Designing a helical minibinder against a bacterial CBS domain

The chemical problem at this site is to cover a greasy surface while accommodating the charges around it. The target, a bacterial CBS domain-containing protein, presents leucine, isoleucine, methionine and phenylalanine side chains, bordered by lysines, arginines and a glutamate.

Target sequence: MKVQDVIETNACFLHEEDTILHASKFMKEERIRNLPVVDQNKKLVGLITLREIIETMFHNPDQILVRSAMLKQEQVVSVTQDIDLTQAIKIMMENKFGCLPVIDTKGILIGIISEANLLKVLQKYASLPLKS

Starting binder, 83 residues: SERLRRIKERAERAAEEAIREARERGDEEAARQLRFAVQYLIDLFEDDEEFELSFERLAESARGAGASIRRAVERIRRALARQ

In silico complex, binder last:
């Protein structure tokens, strides 16, 4: 099974020029805890998590840009569509991330793998007959 | 869970008291920020340990904030730690 088999291709994302307040409301409205950040060409440039939201909460989040608070792309682990799903899960467990951005060879954001996506896959396979 | 409900109620009560105190001092900005922050955490977290940890992170954010915010967050932390 490959990452492409479980990917969320209509993933929500932020732009560098969004405010942290916008990001916090977007996370709440969509019930998500991690948002990839992209540039104007949809190239992955960072990640905002709940940690970044909480840490800026008393510092005028309506005046803080996403680019100022985000984890930079160099700090963000991402994968490609053709990687084995088991390798992607291992990366998530080792780095304690709640999601993995999926990019193409040019760094363009294609989608995400989240714990929610993996639970849906597990639910599907847990309902299958026990025969190999 | 019942524990989550109880600790959320304690946080809410402590926040209401802190917000009232901030308003009595004329610090409406602090009152607004506290209301937003506490309600955000109450609405977002559905695990009791994650909820409690979120207030430790909120306290870290408060270190660079004004005195009303620092005092309020400390009051809430104490309320959560009592049981």

The binder meets this surface mainly through its second and third helices. Each variant is built on the best design so far, called the parent, and compared with it. All structures and outcomes here are computational: prediction, not an assay, decides each comparison.

1. Judged against the parent, changing aspartate 43 to isoleucine and serine 54 to asparagine confers diminished predicted binding. Asp43, on the second helix, forms a salt bridge with target Lys28; isoleucine touches Lys28 and Arg31 but cannot pair with either charge. Binder Asn54 rests against target Ile54, while binder Leu41 and Phe45 lose it. The missing salt bridge is a plausible cost.

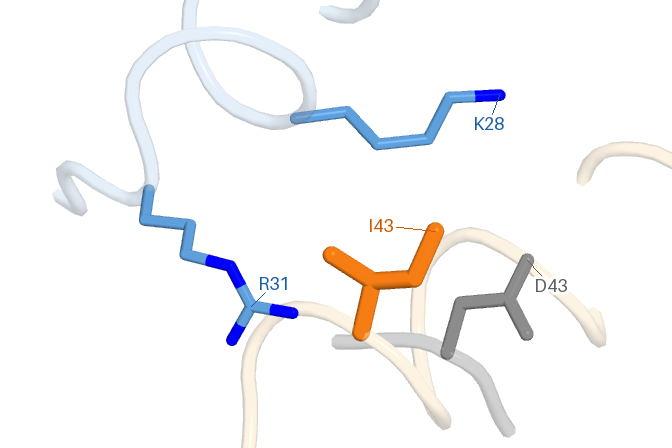
Aspartate 43 to isoleucine beside Lys28 and Arg31, with the old side chain gray, the new one orange and target residues blue. Each close-up shows one of several predicted models, with close polar atoms joined by dashes; the discussion ignores those that don't recur across predictions.

2. With glutamate 29 to aspartate, phenylalanine 36 to tyrosine, aspartate 43 to glutamate and alanine 65 to isoleucine, interaction is predicted to be disfavoured. Tyr36 trades nonpolar contact with target Leu21 for a hydrogen bond to Ser24, and Asp29 loses a marginal contact with target Asn60. Glu43 keeps the salt bridge and Ile65 meets target Phe58 and His59, so the contacts do not clearly explain the decline.

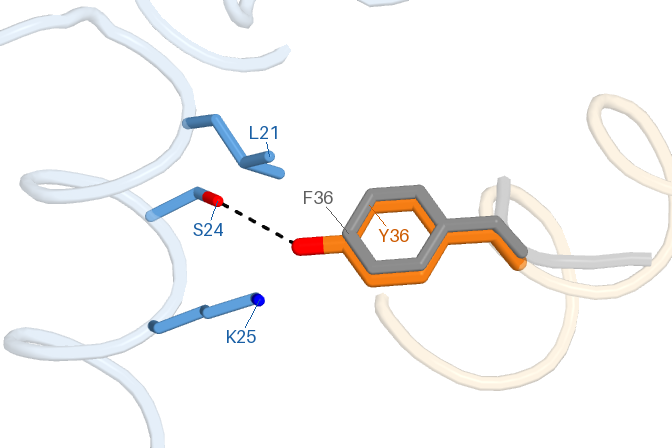
Phenylalanine 36 to tyrosine, with target Leu21, Ser24 and Lys25.

3. Changing leucine 34 to isoleucine and leucine 58 to proline sharply lowers predicted affinity, and the binder has no reliable placement. In the parent, both leucines touch target Phe58, and Leu58 also covers target Ile54 and Met57. Proline lacks the backbone NH that a helix needs, so it may disrupt the third helix.

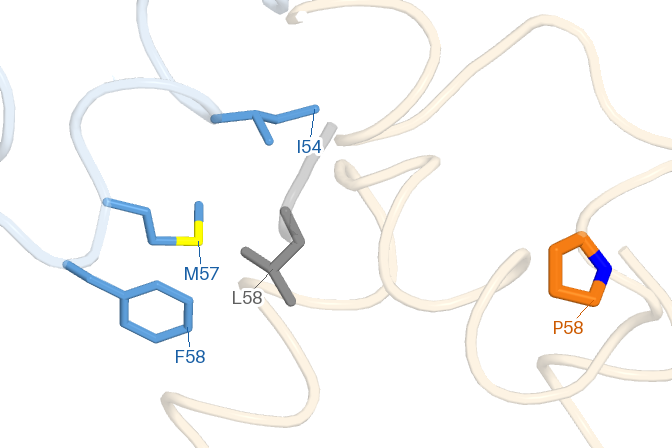
Leucine 58 to proline, laid onto the parent's pose, with target Ile54, Met57 and Phe58.

4. The variant with alanine 62 to tyrosine and isoleucine 69 to valine is predicted to bind far worse, with no dependable docking. Both original residues, on the third and fourth helices, lie against target Phe58. Tyrosine may crowd that ring, while valine may fall short of it.

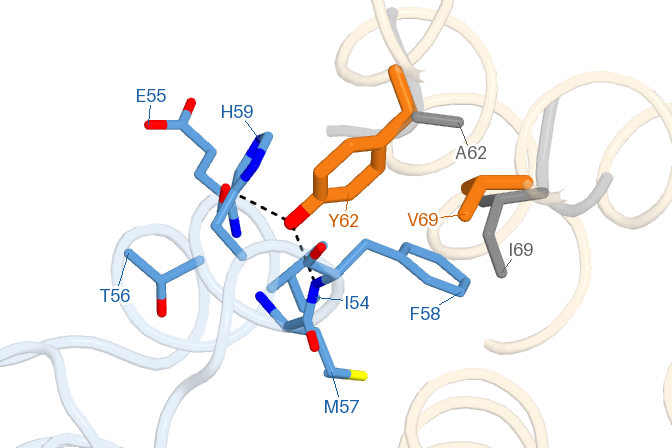
Alanine 62 to tyrosine and isoleucine 69 to valine, with target residues Ile54 through His59.

5. Relative to the parent, serine 61 to leucine with alanine 62 to phenylalanine confers greatly diminished predicted binding, leaving the arrangement uncertain. Binder Ser61 hydrogen-bonds to the backbone of target Ile54, Glu55 and Phe58. Leucine has no hydroxyl to do this, and phenylalanine again puts a ring where only a methyl group sat.

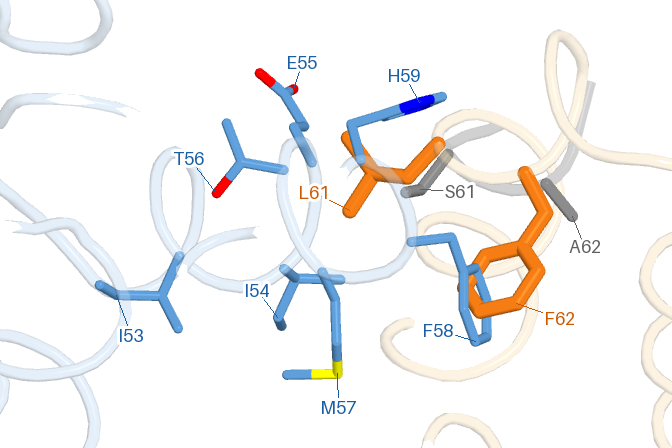
Serine 61 to leucine and alanine 62 to phenylalanine, laid onto the parent's pose, with target residues Ile53 through His59.

6. Under the changes alanine 37 to glycine and tyrosine 40 to leucine, interaction is expected to be strongly disfavoured. Tyr40 hydrogen-bonds to the backbone of target Ser24 and reaches Lys28, Ile53 and Met57; leucine merely touches Ser24. Gly37 loses target Phe58 and only grazes Met57. Shrinking both residues probably leaves the middle of the interface underfilled.

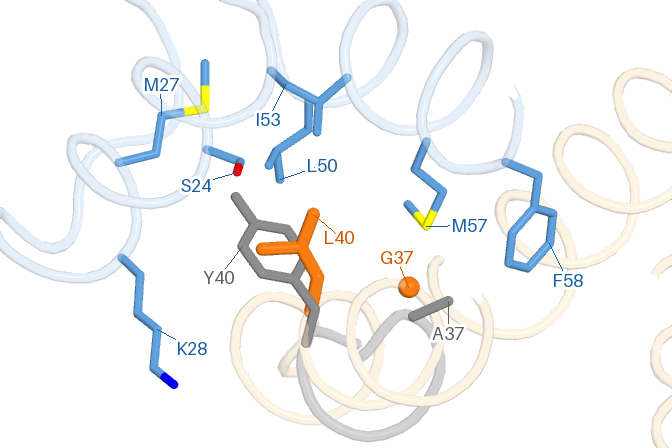
Tyrosine 40 to leucine and alanine 37 to glycine, with target residues including Ser24, Ile53, Met57 and Phe58.

7. Here is what phenylalanine 36 to valine, aspartate 43 to tryptophan, serine 61 to valine and valine 73 to isoleucine do: they lower predicted affinity steeply. No trustworthy complex emerges. The variant gives up the ring against target Leu21, the charge paired with Lys28 and the serine hydroxyl, while adding bulk beside Phe58. Any of these could contribute.

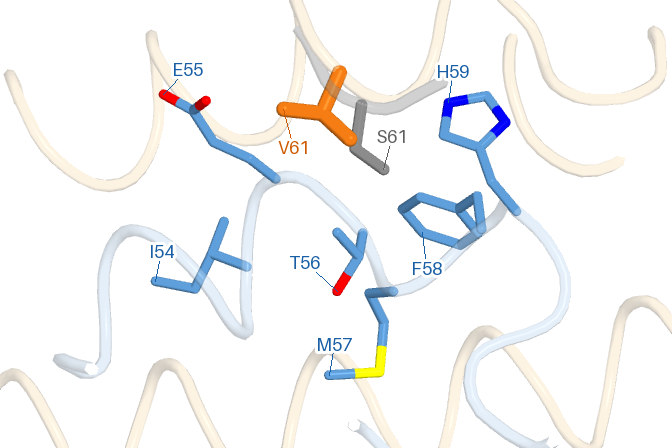
Serine 61 to valine, with target residues Ile54 through His59.

8. The variant carrying glutamate 50 to lysine, arginine 57 to tyrosine, serine 61 to leucine and alanine 65 to phenylalanine binds far worse in the model, with no settled position. Tyrosine removes a positive charge near target Arg51, but lysine puts one where Glu50 paired with target Arg33. The hydroxyl of binder Ser61 is gone again, and loop position 65 grows much bulkier.

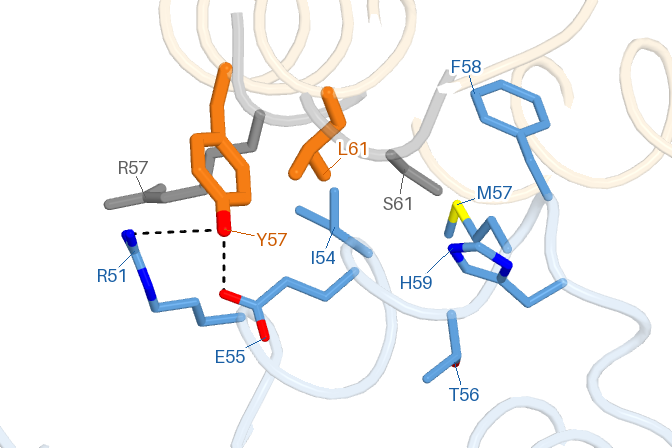
Serine 61 to leucine and arginine 57 to tyrosine, with target Arg51 and Ile54 through His59.

9. Against the parent, serine 54 to isoleucine with isoleucine 69 to alanine confers much weaker predicted binding and an unresolved placement. Binder Ser54 only brushes target Ile54, whereas binder Ile69 sits against target Phe58. Trimming Ile69 may remove support for that ring or loosen the binder's own core, though neither change is isolated.

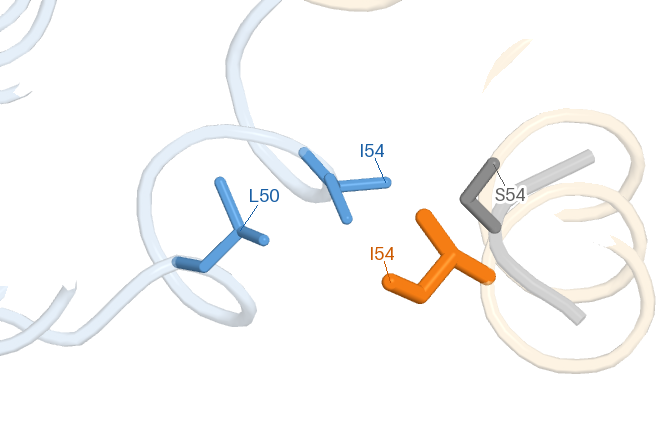
Serine 54 to isoleucine, with target Leu50 and Ile54.

10. With phenylalanine 36 to threonine, phenylalanine 45 to leucine, leucine 58 to methionine and serine 61 to asparagine, modelled interaction is heavily disfavoured. The docking is too uncertain to read. The parent's two rings cover target Leu21, Leu50 and Ile54, and both replacements are smaller. Asparagine is polar but may be too large for the place serine fills.

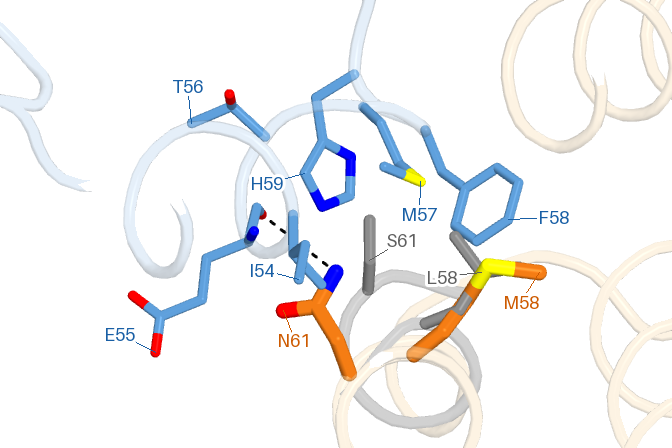
Serine 61 to asparagine and leucine 58 to methionine, with target residues Ile54 through His59.

11. Changing glutamate 46 to lysine and glycine 64 to tyrosine lowers predicted affinity. Binder Glu46 lies in a loop just within reach of target Arg31 and Arg33, and lysine brings a like charge close to Arg31. Tyr64, like the glycine, only skims target His59. Repulsion is the likelier explanation.

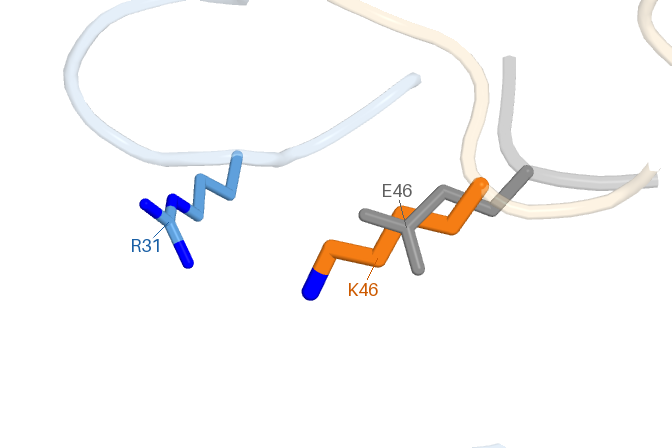
Glutamate 46 to lysine, with target Arg31.

12. The variant with glutamate 29 to glutamine, alanine 37 to tyrosine, alanine 62 to phenylalanine and alanine 65 to serine is predicted to bind far worse, without a credible pose. Binder positions 29 and 65 are peripheral in the parent, but Ala37 and Ala62 both touch target Phe58. Rings there probably hold the proteins apart.

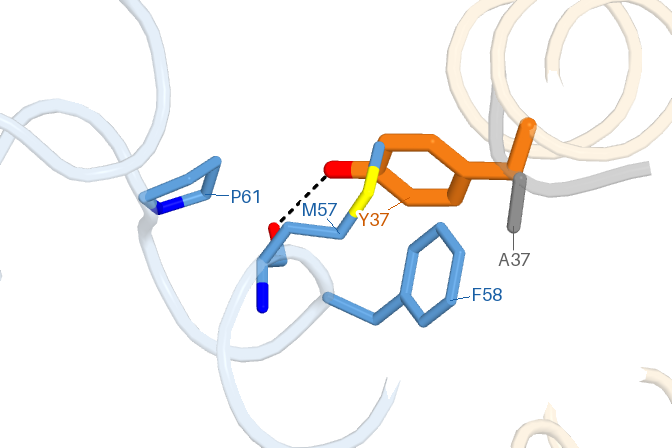
Alanine 37 to tyrosine, with target Met57, Phe58 and Pro61.

13. Judged against the parent, tyrosine 40 to phenylalanine with arginine 57 to glutamine confers essentially no change in predicted binding. Phe40 loses the hydrogen bond to target Ser24 and the Lys28 contact, but keeps Ile53 and Met57 and adds Leu50. Gln57 removes the like charge near target Arg51 and touches Ile54. Either both changes are tolerated or their effects cancel. The starting design remains the parent.

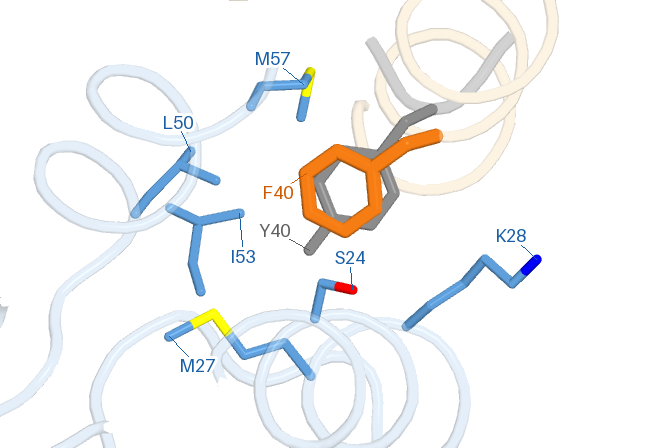
Tyrosine 40 to phenylalanine, with target residues including Ser24, Leu50, Ile53 and Met57.

14. Under serine 54 to asparagine and arginine 57 to leucine, interaction is predicted to be favoured. Leu57 replaces a repelling charge with a nonpolar surface against target Arg51, Ile54 and Glu55. Binder Asn54 also settles against target Ile54, although Phe45 loses that contact and Ser61 its bond to target Glu55. Asn54 appeared in the weaker variant 1, so leucine may matter more, but neither is tested alone. Both changes are carried forward.

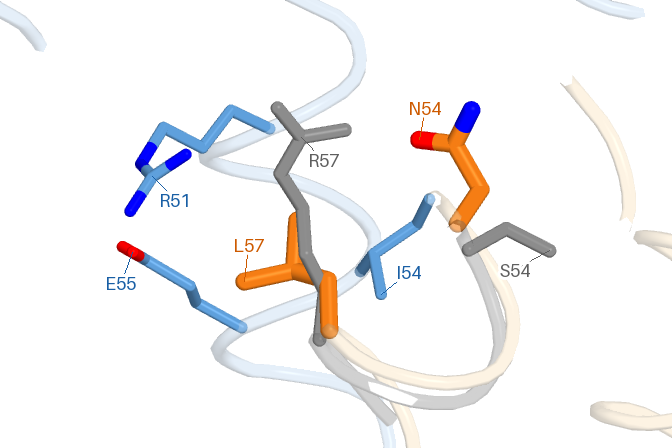
Arginine 57 to leucine and serine 54 to asparagine, with target Arg51, Ile54 and Glu55.

15. Changing leucine 44 to histidine and valine 73 to alanine greatly lowers predicted affinity. His44 keeps the contact with target Leu50 and a backbone hydrogen bond to Arg33. It also meets target Lys28, where binder Asp43 loses close contact. Ala73 no longer reaches target Phe58. A polar ring beside Leu50 and a gap beside Phe58 could both be costly.

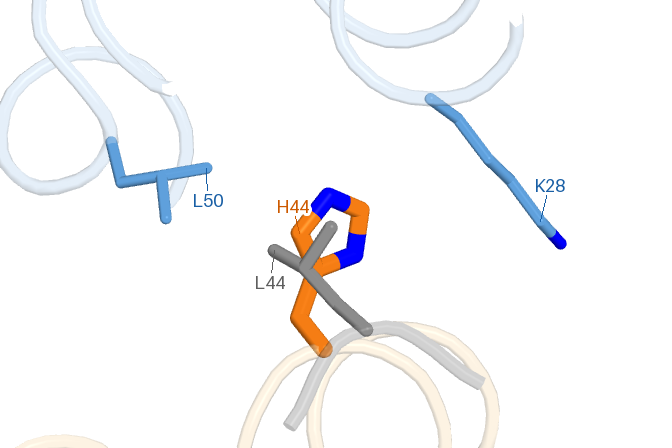
Leucine 44 to histidine, with target Lys28 and Leu50.

16. The variant with tyrosine 40 to tryptophan, leucine 44 to methionine, aspartate 48 to alanine and arginine 82 to alanine is predicted to bind better. Trp40 retains the tyrosine's contacts, including the hydrogen bond to target Ser24, and extends to Ile54. Met44 gives up target Leu50 and Arg33 for Met27 and Lys28. Positions 48 and 82 make no lasting target contact before or after. Fuller nonpolar coverage probably helps, and all four changes enter the new parent.

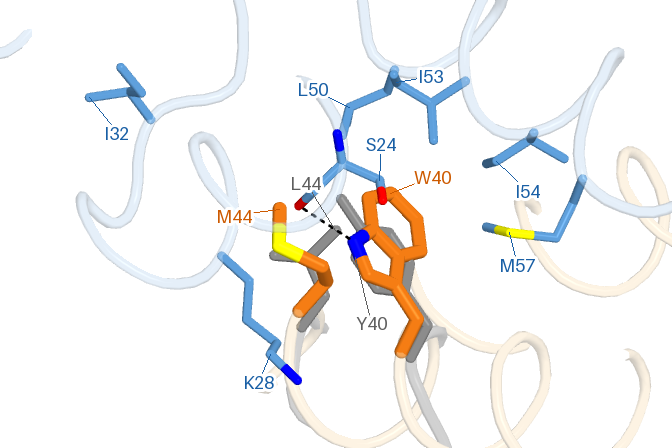
Tyrosine 40 to tryptophan and leucine 44 to methionine, with target residues including Ser24, Lys28, Leu50 and Ile54.

17. Compared with this parent, alanine 37 to glutamine with leucine 58 to methionine confers greatly diminished predicted binding. Gln37 adds a hydrogen bond to the backbone of target Met57, but binder Met58 loses target Ile54 and Met57, keeping only Phe58. Binder Gln33 and Leu34 both leave that ring, suggesting that the longer side chains disturb a close fit.

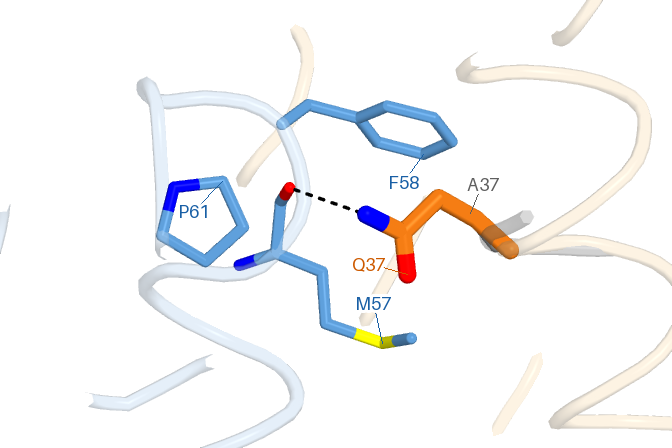
Alanine 37 to glutamine, with target Met57, Phe58 and Pro61.

18. With tryptophan 40 to isoleucine, leucine 41 to phenylalanine, aspartate 43 to phenylalanine and isoleucine 69 to glutamate, predicted interaction is strongly disfavoured. Ile40 loses the hydrogen bond to target Ser24 and contact with Lys28, Leu50, Ile53 and Ile54. Phe41 moves from target Ile54 to Met57, Phe43 forfeits the salt bridge, and Glu69 puts a charge against target Phe58. New bonds from binder Arg32 to target Asn60 and Asp62 apparently cannot compensate.

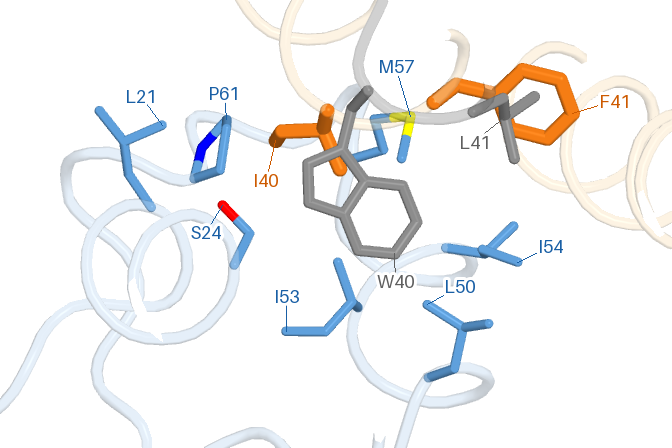
Tryptophan 40 to isoleucine and leucine 41 to phenylalanine, with target residues including Ser24, Leu50, Ile54 and Met57.

19. Changing glutamate 16 to aspartate, phenylalanine 36 to histidine, alanine 37 to valine and asparagine 54 to isoleucine lowers predicted affinity. Position 16 stays clear of the target. His36 keeps target Leu21 and Met57, adding Lys25 and a hydrogen bond to Ser24, while binder positions 37 and 54 keep their partners. However, Gln33 loses target Phe58, Trp40 loses target Ile54 and Leu57 loses target Arg51, so the added bulk may ease the surfaces apart.

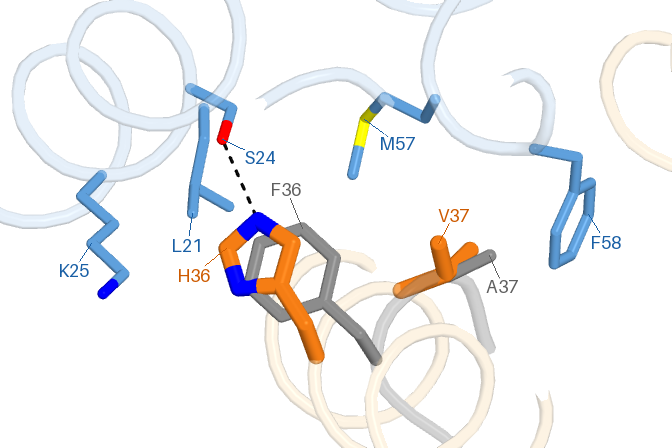
Phenylalanine 36 to histidine and alanine 37 to valine, with target Leu21, Ser24, Lys25, Met57 and Phe58.

The best design overall is variant 16, which has a confidently modelled interface and is predicted to bind better than the start. It carries Trp40, Met44, Ala48, Asn54, Leu57 and Ala82.

Final sequence: SERLRRIKERAERAAEEAIREARERGDEEAARQLRFAVQWLIDMFEDAEEFELNFELLAESARGAGASIRRAVERIRRALAAQ

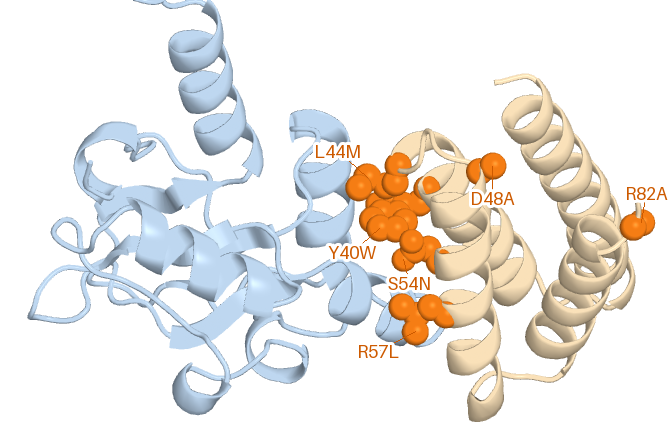
The final complex, with the target pale blue, the binder pale orange and side chains that differ from the start as orange spheres.

The predictions favor a close nonpolar fit around target Ile54, Met57 and Phe58, although combined changes make each position's role an inference. On the binder, they favor a large aromatic at 40, with tryptophan in the best design, and phenylalanine at 36. Leu34, Leu41, Leu58, Ile69 and Val73 supply aliphatic contacts, with Met44 and Leu57 extending the covered surface. Positions 37 and 62 suit alanine, and 61 suits serine, whose small hydroxyl can reach the target backbone.

At the rim, the predictions favor binder Asp43, Glu46 and Glu50 facing target Lys28, Arg31 and Arg33. They argue against positive charges near the target's arginines, proline in the third helix, bulk at the small positions, and shortened or charged side chains around target Phe58. An extra hydrogen bond is not expected to repay a disturbed nonpolar fit.